A nanobody against a Streptomyces cytochrome P450

One leucine of the target lies just past the end of a helix, where all three binding loops (CDRs) of the starting nanobody meet it. The target is a Streptomyces protein designated as a cytochrome P450, possibly a single domain of it. Every structure and outcome here comes from computation, not from an assay.

Target sequence: MPTTDMPLAPMSPDAAISAFSYLRAVQADDVEADREFASGEPRMPELLVDVVERIVVPVTALPGPEAGEPCADTFALEALGRVFVTSLRSWAQAGPDTAEGVARAVIDFAAQFLTEDHEDVADTLRQLEAVGVGQALDAHPAPATRTRCA

Starting nanobody: QVQLVETGGGLVQAGGSLRLSCVASGGTGSIIAMGWFRQAPGKERDFVAGIRVIGGRTYYQDSVKGRFTISRDNAKNTVYLQMNSLKPEDTAVYYCKADRLGPDGSFGVGPVWGRGTLVTVSS

Structure prediction before any mutation:
């Protein structure tokens, strides 16, 4: 089968780590780290959109554990998430100078949808990073001759 | 792949307590929610309690609120269900469930279920 039917290419672990390092720097208002990451990765706005599309939106739209299967609410959240991704992608295309604005939008989204009252969004970002790196590592397993998948 | 193993089931008198454990192993980094369901003979599998990995929000079926507590130990990839004030109607096979994020950012590759552990509450 041709691969033209694949919905999305998974993020590499390095790309995921880079994007989350930047999100943490922006969330912490670490101006020097923010500047360093932005200058070191001109595609940072694109990487941030990838994080939203592959990690943040699916985590947000996951059916509540009580549902067990996707339902109308899941479908609606996924559709709203696609609109968010489309809007961020359009913004990101304006160039690398959009990185901080896109990052703050991602942080605000995580604060509103994924962070409980009185919780620190920094903890949410660390949890999202763990899941996202896990996703990336699952998609890019260590090379091995004739080894079993974990 | 992710595997789930439940322990802690058994026979207990009404009013008693049990603590169920579910240990996840394999590629557990993609797990984004875990929970407990139960199935009494002749009935559908029914939600009991759940916990999200991101944010730690917990969810409970109304009939178990105040009696059951779900918690998670990230370091051990383990979710627990503390069941207090047990009633005969809590008798069921209890299943652990894990929801996963797929490598392509989809809702994933479907949930993973454990083999179940039997809880019997006698009057």
């Amino acid at each position: 089968m041709p691969t033209t039917d694949m919905p999305l290419a998974p993020m590499s672990p390095d790309a995921a780590i880079s994007a989350f390092s930047y999100l943490r720097a922006v969330q912490a208002d670490d101006v020097e780290a923010d500047r360093e990451f932005a200058s070191g990765e001109p595609r940072m706005p694109e990487l941030l959109v990838d994080v939203v599309e592959r990690i943040v939106v699916p985590v947000t739209a996951l059916p509540g554990p009580e549902a067990g299967e996707p339902c109308a609410d899941t479908f609606a959240l996924e559709a709203l998430g696609r609109v968010f991704v489309t809007s961020l992608r359009s913004w990101a295309q304006a160039g690398p100078d959009t990185a901080e604005g896109v990052a703050r939008a991602v942080i605000d989204f995580a604060a509103q949808f994924l962070t409980e009252d009185h919780e620190d969004v920094a903890d949410t970002l660390r949890q999202l990073e763990a899941v996202g790196v896990g996703q990336a590592l699952d998609a890019h397993p260590a090379p091995a001759t004739r080894t079993r998948c974990a | 792949q992710v595997q789930l193993v439940e322990t802690g089931g058994g026979l207990v008198q009404a009013g008693g307590s049990l603590r169920l454990s579910c240990v996840a192993s394999g590629g557990t980094g993609s797990i984004i929610a875990m929970g407990w369901f139960r199935q009494a003979p002749g009935k559908e599998r029914d939600f009991v309690a759940g916990i999200r990995v991101i944010g730690g929000r917990t969810y409970y079926q109304d009939s178990v609120k105040g009696r059951f507590t779900i918690s998670r130990d990230n370091a051990k990839n383990t979710v627990y269900l503390q069941m207090n004030s047990l009633k005969p109607e809590d008798t069921a096979v209890y299943y652990c469930k894990a929801d996963r994020l797929g490598p392509d950012g989809s809702f994933g590759v479907g949930p993973v279920w454990g083999r179940g552990t039997l809880v019997t509450v006698s009057s």

Residues are numbered sequentially along each chain, not by an antibody scheme. The leucine is target L62, which the binder reaches with I32, R52 and F107. Nearby, binder I54 and L101 lie against a largely nonpolar helical surface that includes target P58, V59, L128 and V131, while binder S30 hydrogen-bonds to target D138. Each mutant is made from the current lead, initially the starting design, and compared with it.

Mutant 1 carries R100K in CDR3, where the arginine has no lasting contact with the target. The change is predicted to boost binding, and it is carried forward. The lysine forms a salt bridge with target D138, although binder F107 loses touch with target A61. Both side chains are positive, so the gain probably reflects how well the charge is placed.

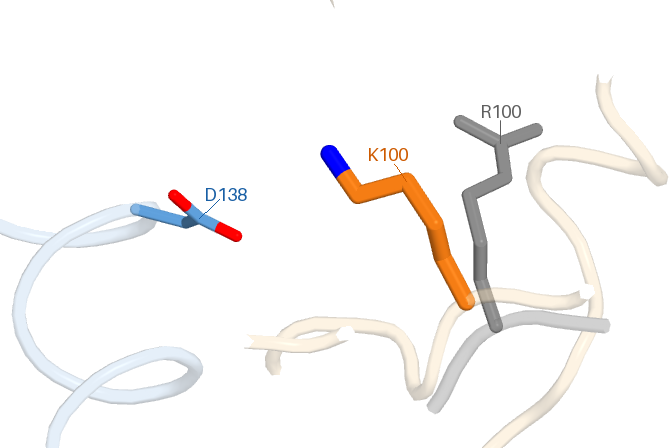
R100K beside target D138, with the old side chain in gray, the new one in orange and target residues in blue. Here and below, any dashes link polar atoms that lie close in one sampled model; a bond that most other predictions lack is treated as absent in the text.

Mutant 2 carries L101V in CDR3, whose leucine rests against target I55, P58 and Q135. Predicted binding deteriorates, and the lead stands. The valine only grazes target V131 and Q135. Shorter and branched close to the backbone, it probably cannot reach the nonpolar surface that leucine covers.

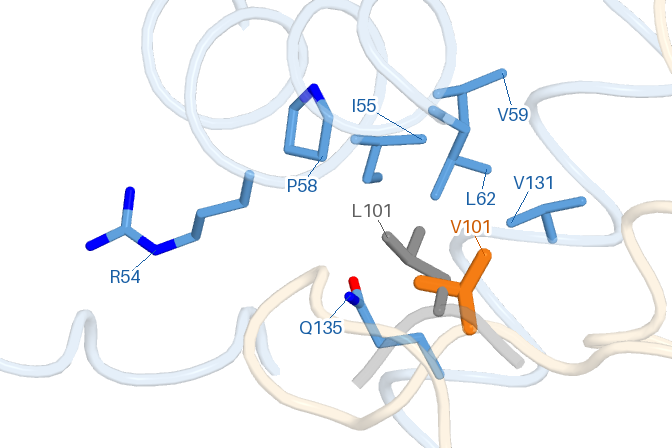
L101V among target I55, P58, V131 and Q135.

Mutant 3 combines R52V and V53S in CDR2 with G105F and F107Y in CDR3. R52 hydrogen-bonds to the backbone of target L62 and P63, and both it and F107 lie against L62. V53 skims target Q127, and G105 skims target R54, P58 and Q135. This is probably a far worse binder, and it is set aside. No reliable complex emerges, so the loss cannot be assigned to any one change.

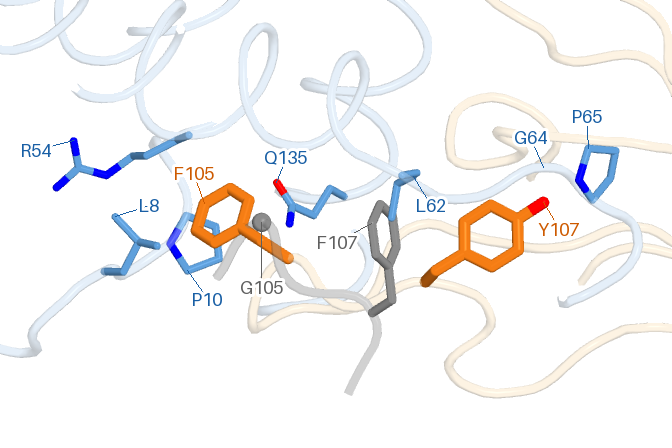
F107Y and G105F near target P10, R54, L62 and P65.

Mutant 4 carries L101T, again replacing the leucine that covers target I55, P58 and Q135. With threonine in place, the modelled binder appears to underperform the current lead, and it is dropped. Its position on the target is uncertain. Threonine has valine's shape with added polarity, so both results suggest a need for a longer nonpolar side chain.

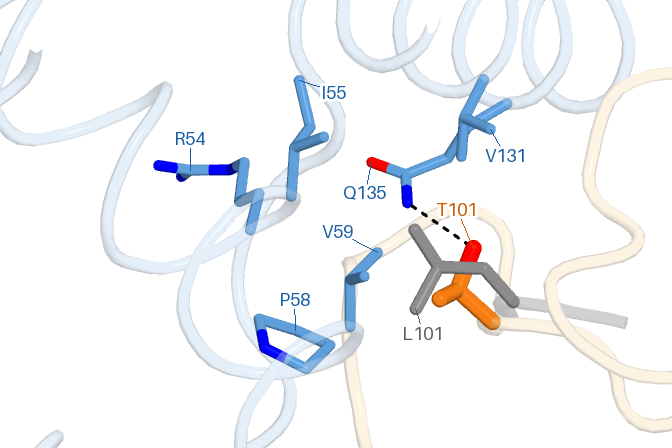
L101T among target I55, P58, V59 and V131.

Mutant 5 combines T28S, G55S, K100Y and P103Y. T28 in CDR1 has no regular partner, the G55 backbone in CDR2 hydrogen-bonds to target Q127, K100 pairs with target D138, and P103 in CDR3 touches target A139. Together the changes decrease predicted affinity and are not kept. The binding geometry is unresolved. Tyrosine cannot preserve the salt bridge, but that is only one possible cause.

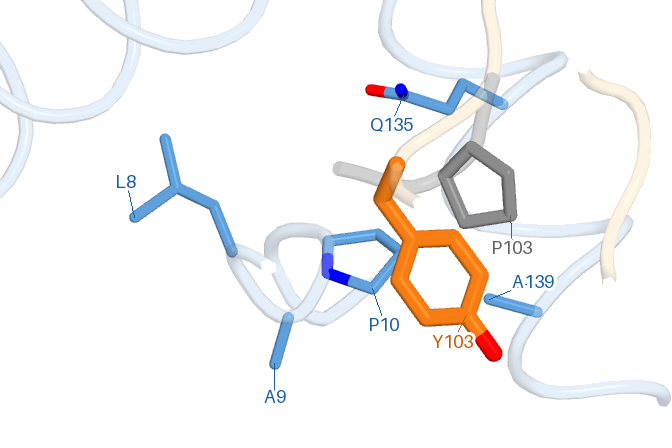
P103Y near target P10, Q135 and A139.

Mutant 6 carries R52F, replacing the arginine that lies against target L62 and bonds to the backbone of L62 and P63. Relative to the current lead, it seems to disfavor complex formation in the model, so arginine stays. The ring contacts target L62 and P65 but offers no hydrogen-bond donor. In this orientation, nonpolar contact apparently does not repay the lost bonds.

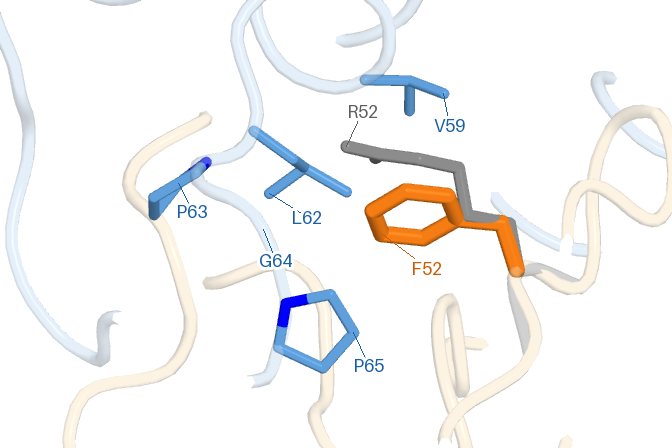
R52F beside target L62, P63 and P65.

Mutant 7 combines R52G, R57K, P103V and G105S. R52 holds the target backbone at L62 and P63, R57 in CDR2 brushes target E116, P103 touches target A139, and G105 lies loosely by target R54, P58 and Q135. The set is predicted to reduce binding sharply and is discarded. No dependable structure is obtained. Removing a side chain and a proline could loosen both loops, though the effects are not separated.

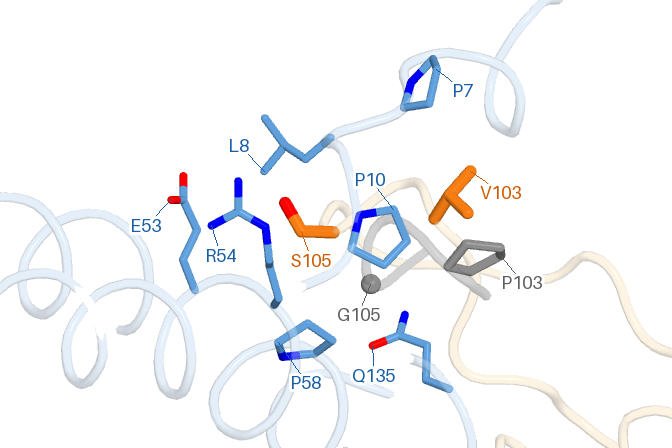
P103V and G105S near target P7, P10, R54 and Q135.

Mutant 8 pairs I54G with Y59F in CDR2. I54 nestles among target V59, L114, Q127 and L128, while Y59 lies on target P65. Computed binding deteriorates greatly, and the lead is unchanged. The model cannot place this binder with any certainty. Stripping the isoleucine from a mostly nonpolar hollow seems more drastic than removing a tyrosine hydroxyl, but neither is tested alone.

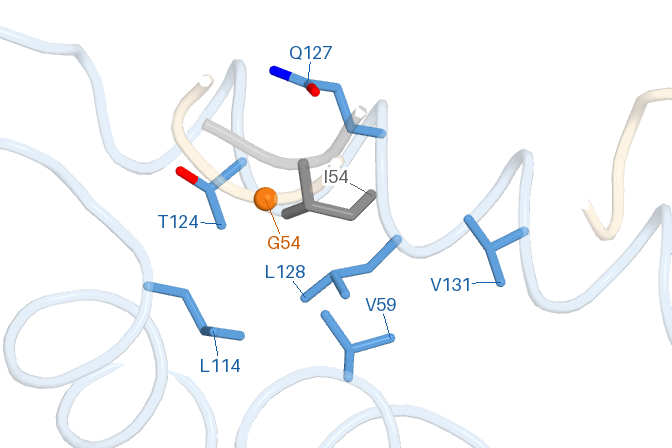
I54G among target V59, L114, Q127 and L128.

Mutant 9 carries G55N, at a glycine whose backbone hydrogen-bonds to target Q127. The prediction is of a probably better binder, which becomes the current lead. Asparagine keeps that bond, adds bonds to target T124, Q127 and the L114 backbone, and touches target E119. An amide both donates and accepts hydrogen bonds, which likely suits this polar rim. Binder R57 also gains a salt bridge with target E116, while I54 loses target L114 and L101 loses target I55.

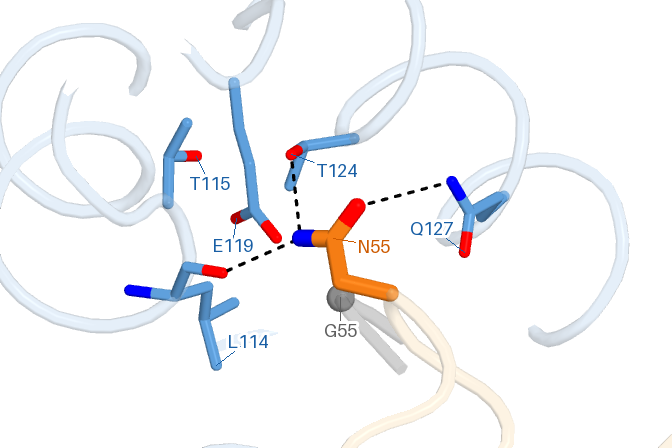
G55N among target L114, E119, T124 and Q127.

Mutant 10 carries R57K. The arginine now forms salt bridges with target E116 and E119 and bonds to the target L114 backbone. With lysine in place, the binder is expected to underperform the current lead, and it is not adopted. Lysine hardly reaches E116, and binder N55 loses its side-chain contacts with target E119, T124 and Q127. The broad guanidinium group probably organizes a network that a single amino group cannot.

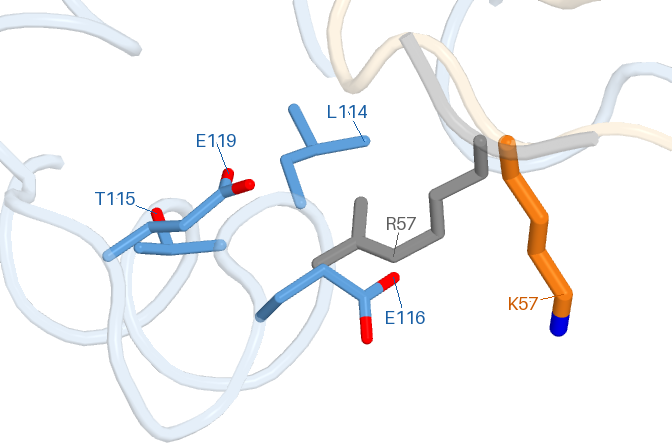
R57K beside target L114, E116 and E119.

Mutant 11 combines S30T, N55S, P103Y and F107L. S30 in CDR1 touches target Q135 and bonds to D138, and N55 bonds to target L114, T124 and Q127. P103 rests on target P10 and A139, and F107 on target P58 and L62. These changes greatly decrease predicted affinity and are left behind. Y103 and L107 keep their predecessors' partners, but T30 loses the D138 bond, S55 makes only faint contact, and R57 parts from target E119. The polar losses are the likelier cause.

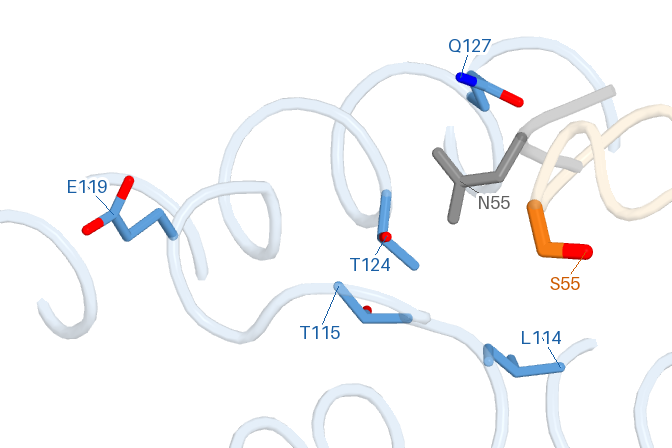
N55S among target L114, E119, T124 and Q127.

Mutant 12 combines G27Y, I54T, N55H and G105W. G27 in CDR1 grazes target D138, I54 lies against target Q127 and L128, N55 makes its hydrogen bonds on the polar rim, and G105 skims target R54, P58 and Q135. Relative to the current lead, the set strongly disfavors the modelled complex and goes no further. No trustworthy arrangement is found. Disturbed CDR2 contacts or crowding where the glycines were could each contribute.

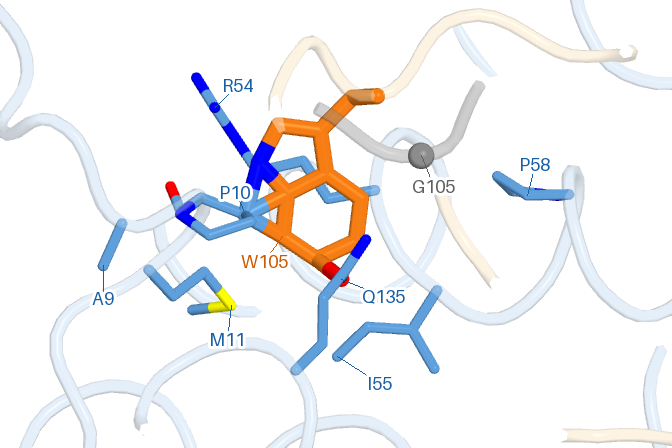
G105W near target P10, R54, P58 and Q135.

Mutant 13 pairs N55Y with Y59P. N55 bonds to target L114, T124 and Q127, and Y59 lies on target P65. The pair is predicted to cut binding severely, so the lead holds. Y55 leans on target L114 and E116 without the amide's hydrogen bonds, and R57 loses its bridge to target E119. P59 contacts target P65 and E66, but proline may distort the binder strand, so the cause could lie at either position.

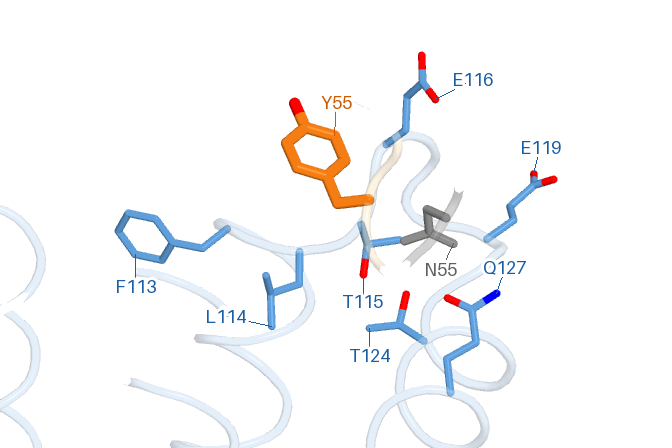
N55Y among target L114, E116, T124 and Q127.

Mutant 14 combines G27N, R57N, D99V and L101S. G27 is just within reach of target D138, R57 pairs with target E116 and E119, D99 in CDR3 touches target L62, and L101 covers target P58. Predicted binding falls steeply, and the set is rejected. The model settles on no clear complex. The result agrees with the earlier losses at binder positions 57 and 101, without isolating either.

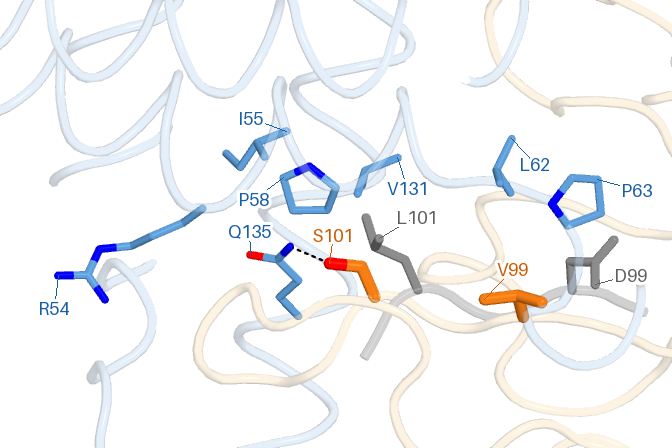
L101S and D99V near target P58, L62, V131 and Q135.

Mutant 15 combines G29L, Y59W, G110D and P111R. G29 in CDR1 brushes target A130, V131 and G134, Y59 lies on target P65, and G110 and P111 in CDR3 have no persistent partners. The model rates this as probably a better binder, and all these changes enter the lead. L29 settles against target G134, where the absent side chain leaves room, while W59, D110 and R111 make no regular contact. The binder also shifts: framework F37 meets target A67, F107 leaves target L62, and R52 trades its backbone bond at L62 for one at target L114. No single change can take the credit.

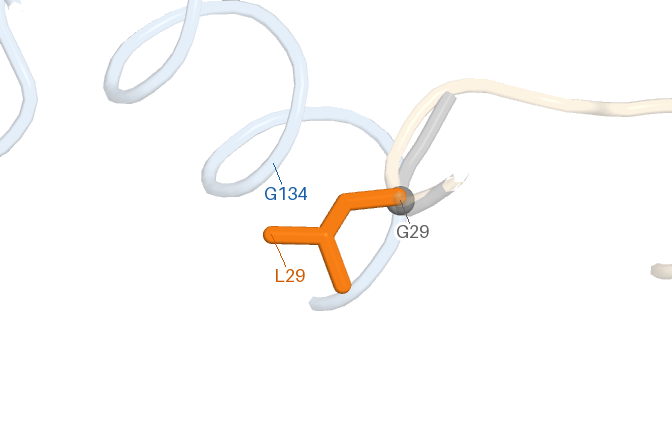
G29L beside target G134.

Mutant 16 carries A33P in CDR1, where alanine makes slight contact with target L62. With proline in place, the predicted binding falls far short of the current lead, and alanine is retained. No credible placement results. Proline lacks a backbone NH and restricts the chain, so it may distort the base of the loop.

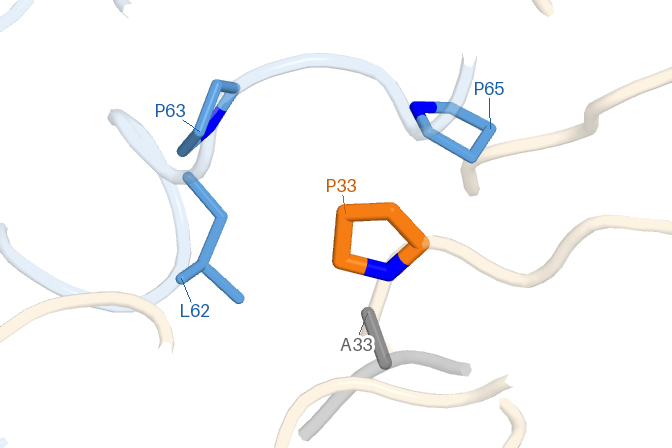
A33P near target L62, P63 and P65.

Mutant 17 carries R52T. In the shifted complex, the arginine lies against target V59 and L114 and bonds to the L114 backbone. The change leaves predicted affinity about the same and is not taken up. Threonine only grazes target L62, but binder R57 picks up a bond to the L114 backbone. That compensation may explain why R52 is dispensable here, although replacing it with phenylalanine was costly in the earlier orientation.

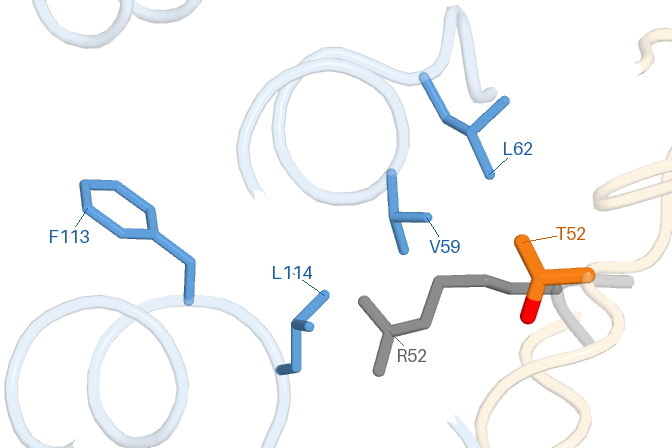
R52T near target V59, L62 and L114.

Mutant 18 pairs A33F with G105S. A33 lightly touches target L62, and G105 lightly touches target P7. Relative to the current lead, the pair seems to favor complex formation in the model, and both changes are kept. F33 lies against L62 and S105 against target D5. The ring plausibly buries more of the leucine, but its share cannot be separated from the serine's.

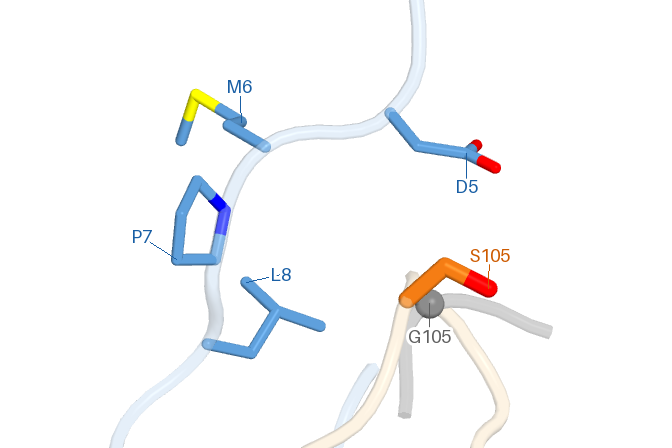
G105S near target D5, M6, P7 and L8.

Mutant 18 is the best design overall and is predicted to bind far better than the start, with a confidently modelled interface. It carries G29L, A33F, G55N, Y59W, R100K, G105S, G110D and P111R.

Final nanobody: QVQLVETGGGLVQAGGSLRLSCVASGGTLSIIFMGWFRQAPGKERDFVAGIRVINGRTWYQDSVKGRFTISRDNAKNTVYLQMNSLKPEDTAVYYCKADKLGPDSSFGVDRVWGRGTLVTVSS

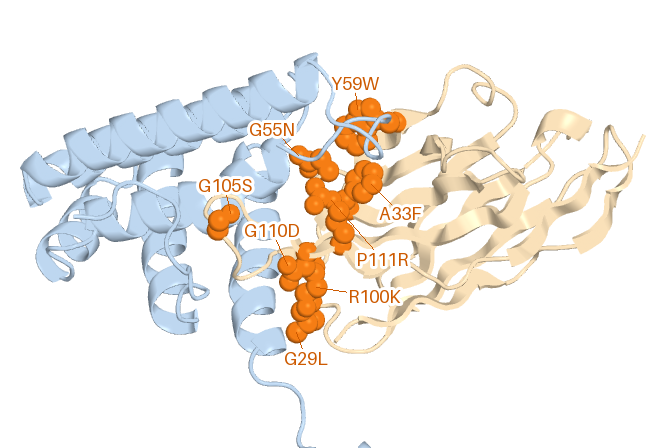
The whole final complex, with the target in pale blue, the binder in pale orange and side chains that differ from the start as orange spheres.

The predictions favor a nonpolar center with well-placed polar groups at its edges. Binder I32, F33, I54 and L101 cover the surface around target P58, V59, L62, L128 and V131, and position 101 does better with leucine than with valine or threonine. L29 lies over target G134 and L137, and F107 ends up against target V57, G81, R82 and V85, though neither is tested alone.

At one edge, the predictions favor an amide at binder position 55 for target T124, Q127 and the L114 backbone, with arginine at 57 for target E116. At the other, target D138 takes hydrogen bonds from S30 and the CDR1 backbone. Lysine at 100 helps when introduced, although its salt bridge is not among the final contacts. The model disfavors proline at 33, lysine at 57, short side chains at 101 and, in the early orientation, phenylalanine at 52. Every combination that shrinks I54 or replaces N55 also fares much worse, so both are best preserved.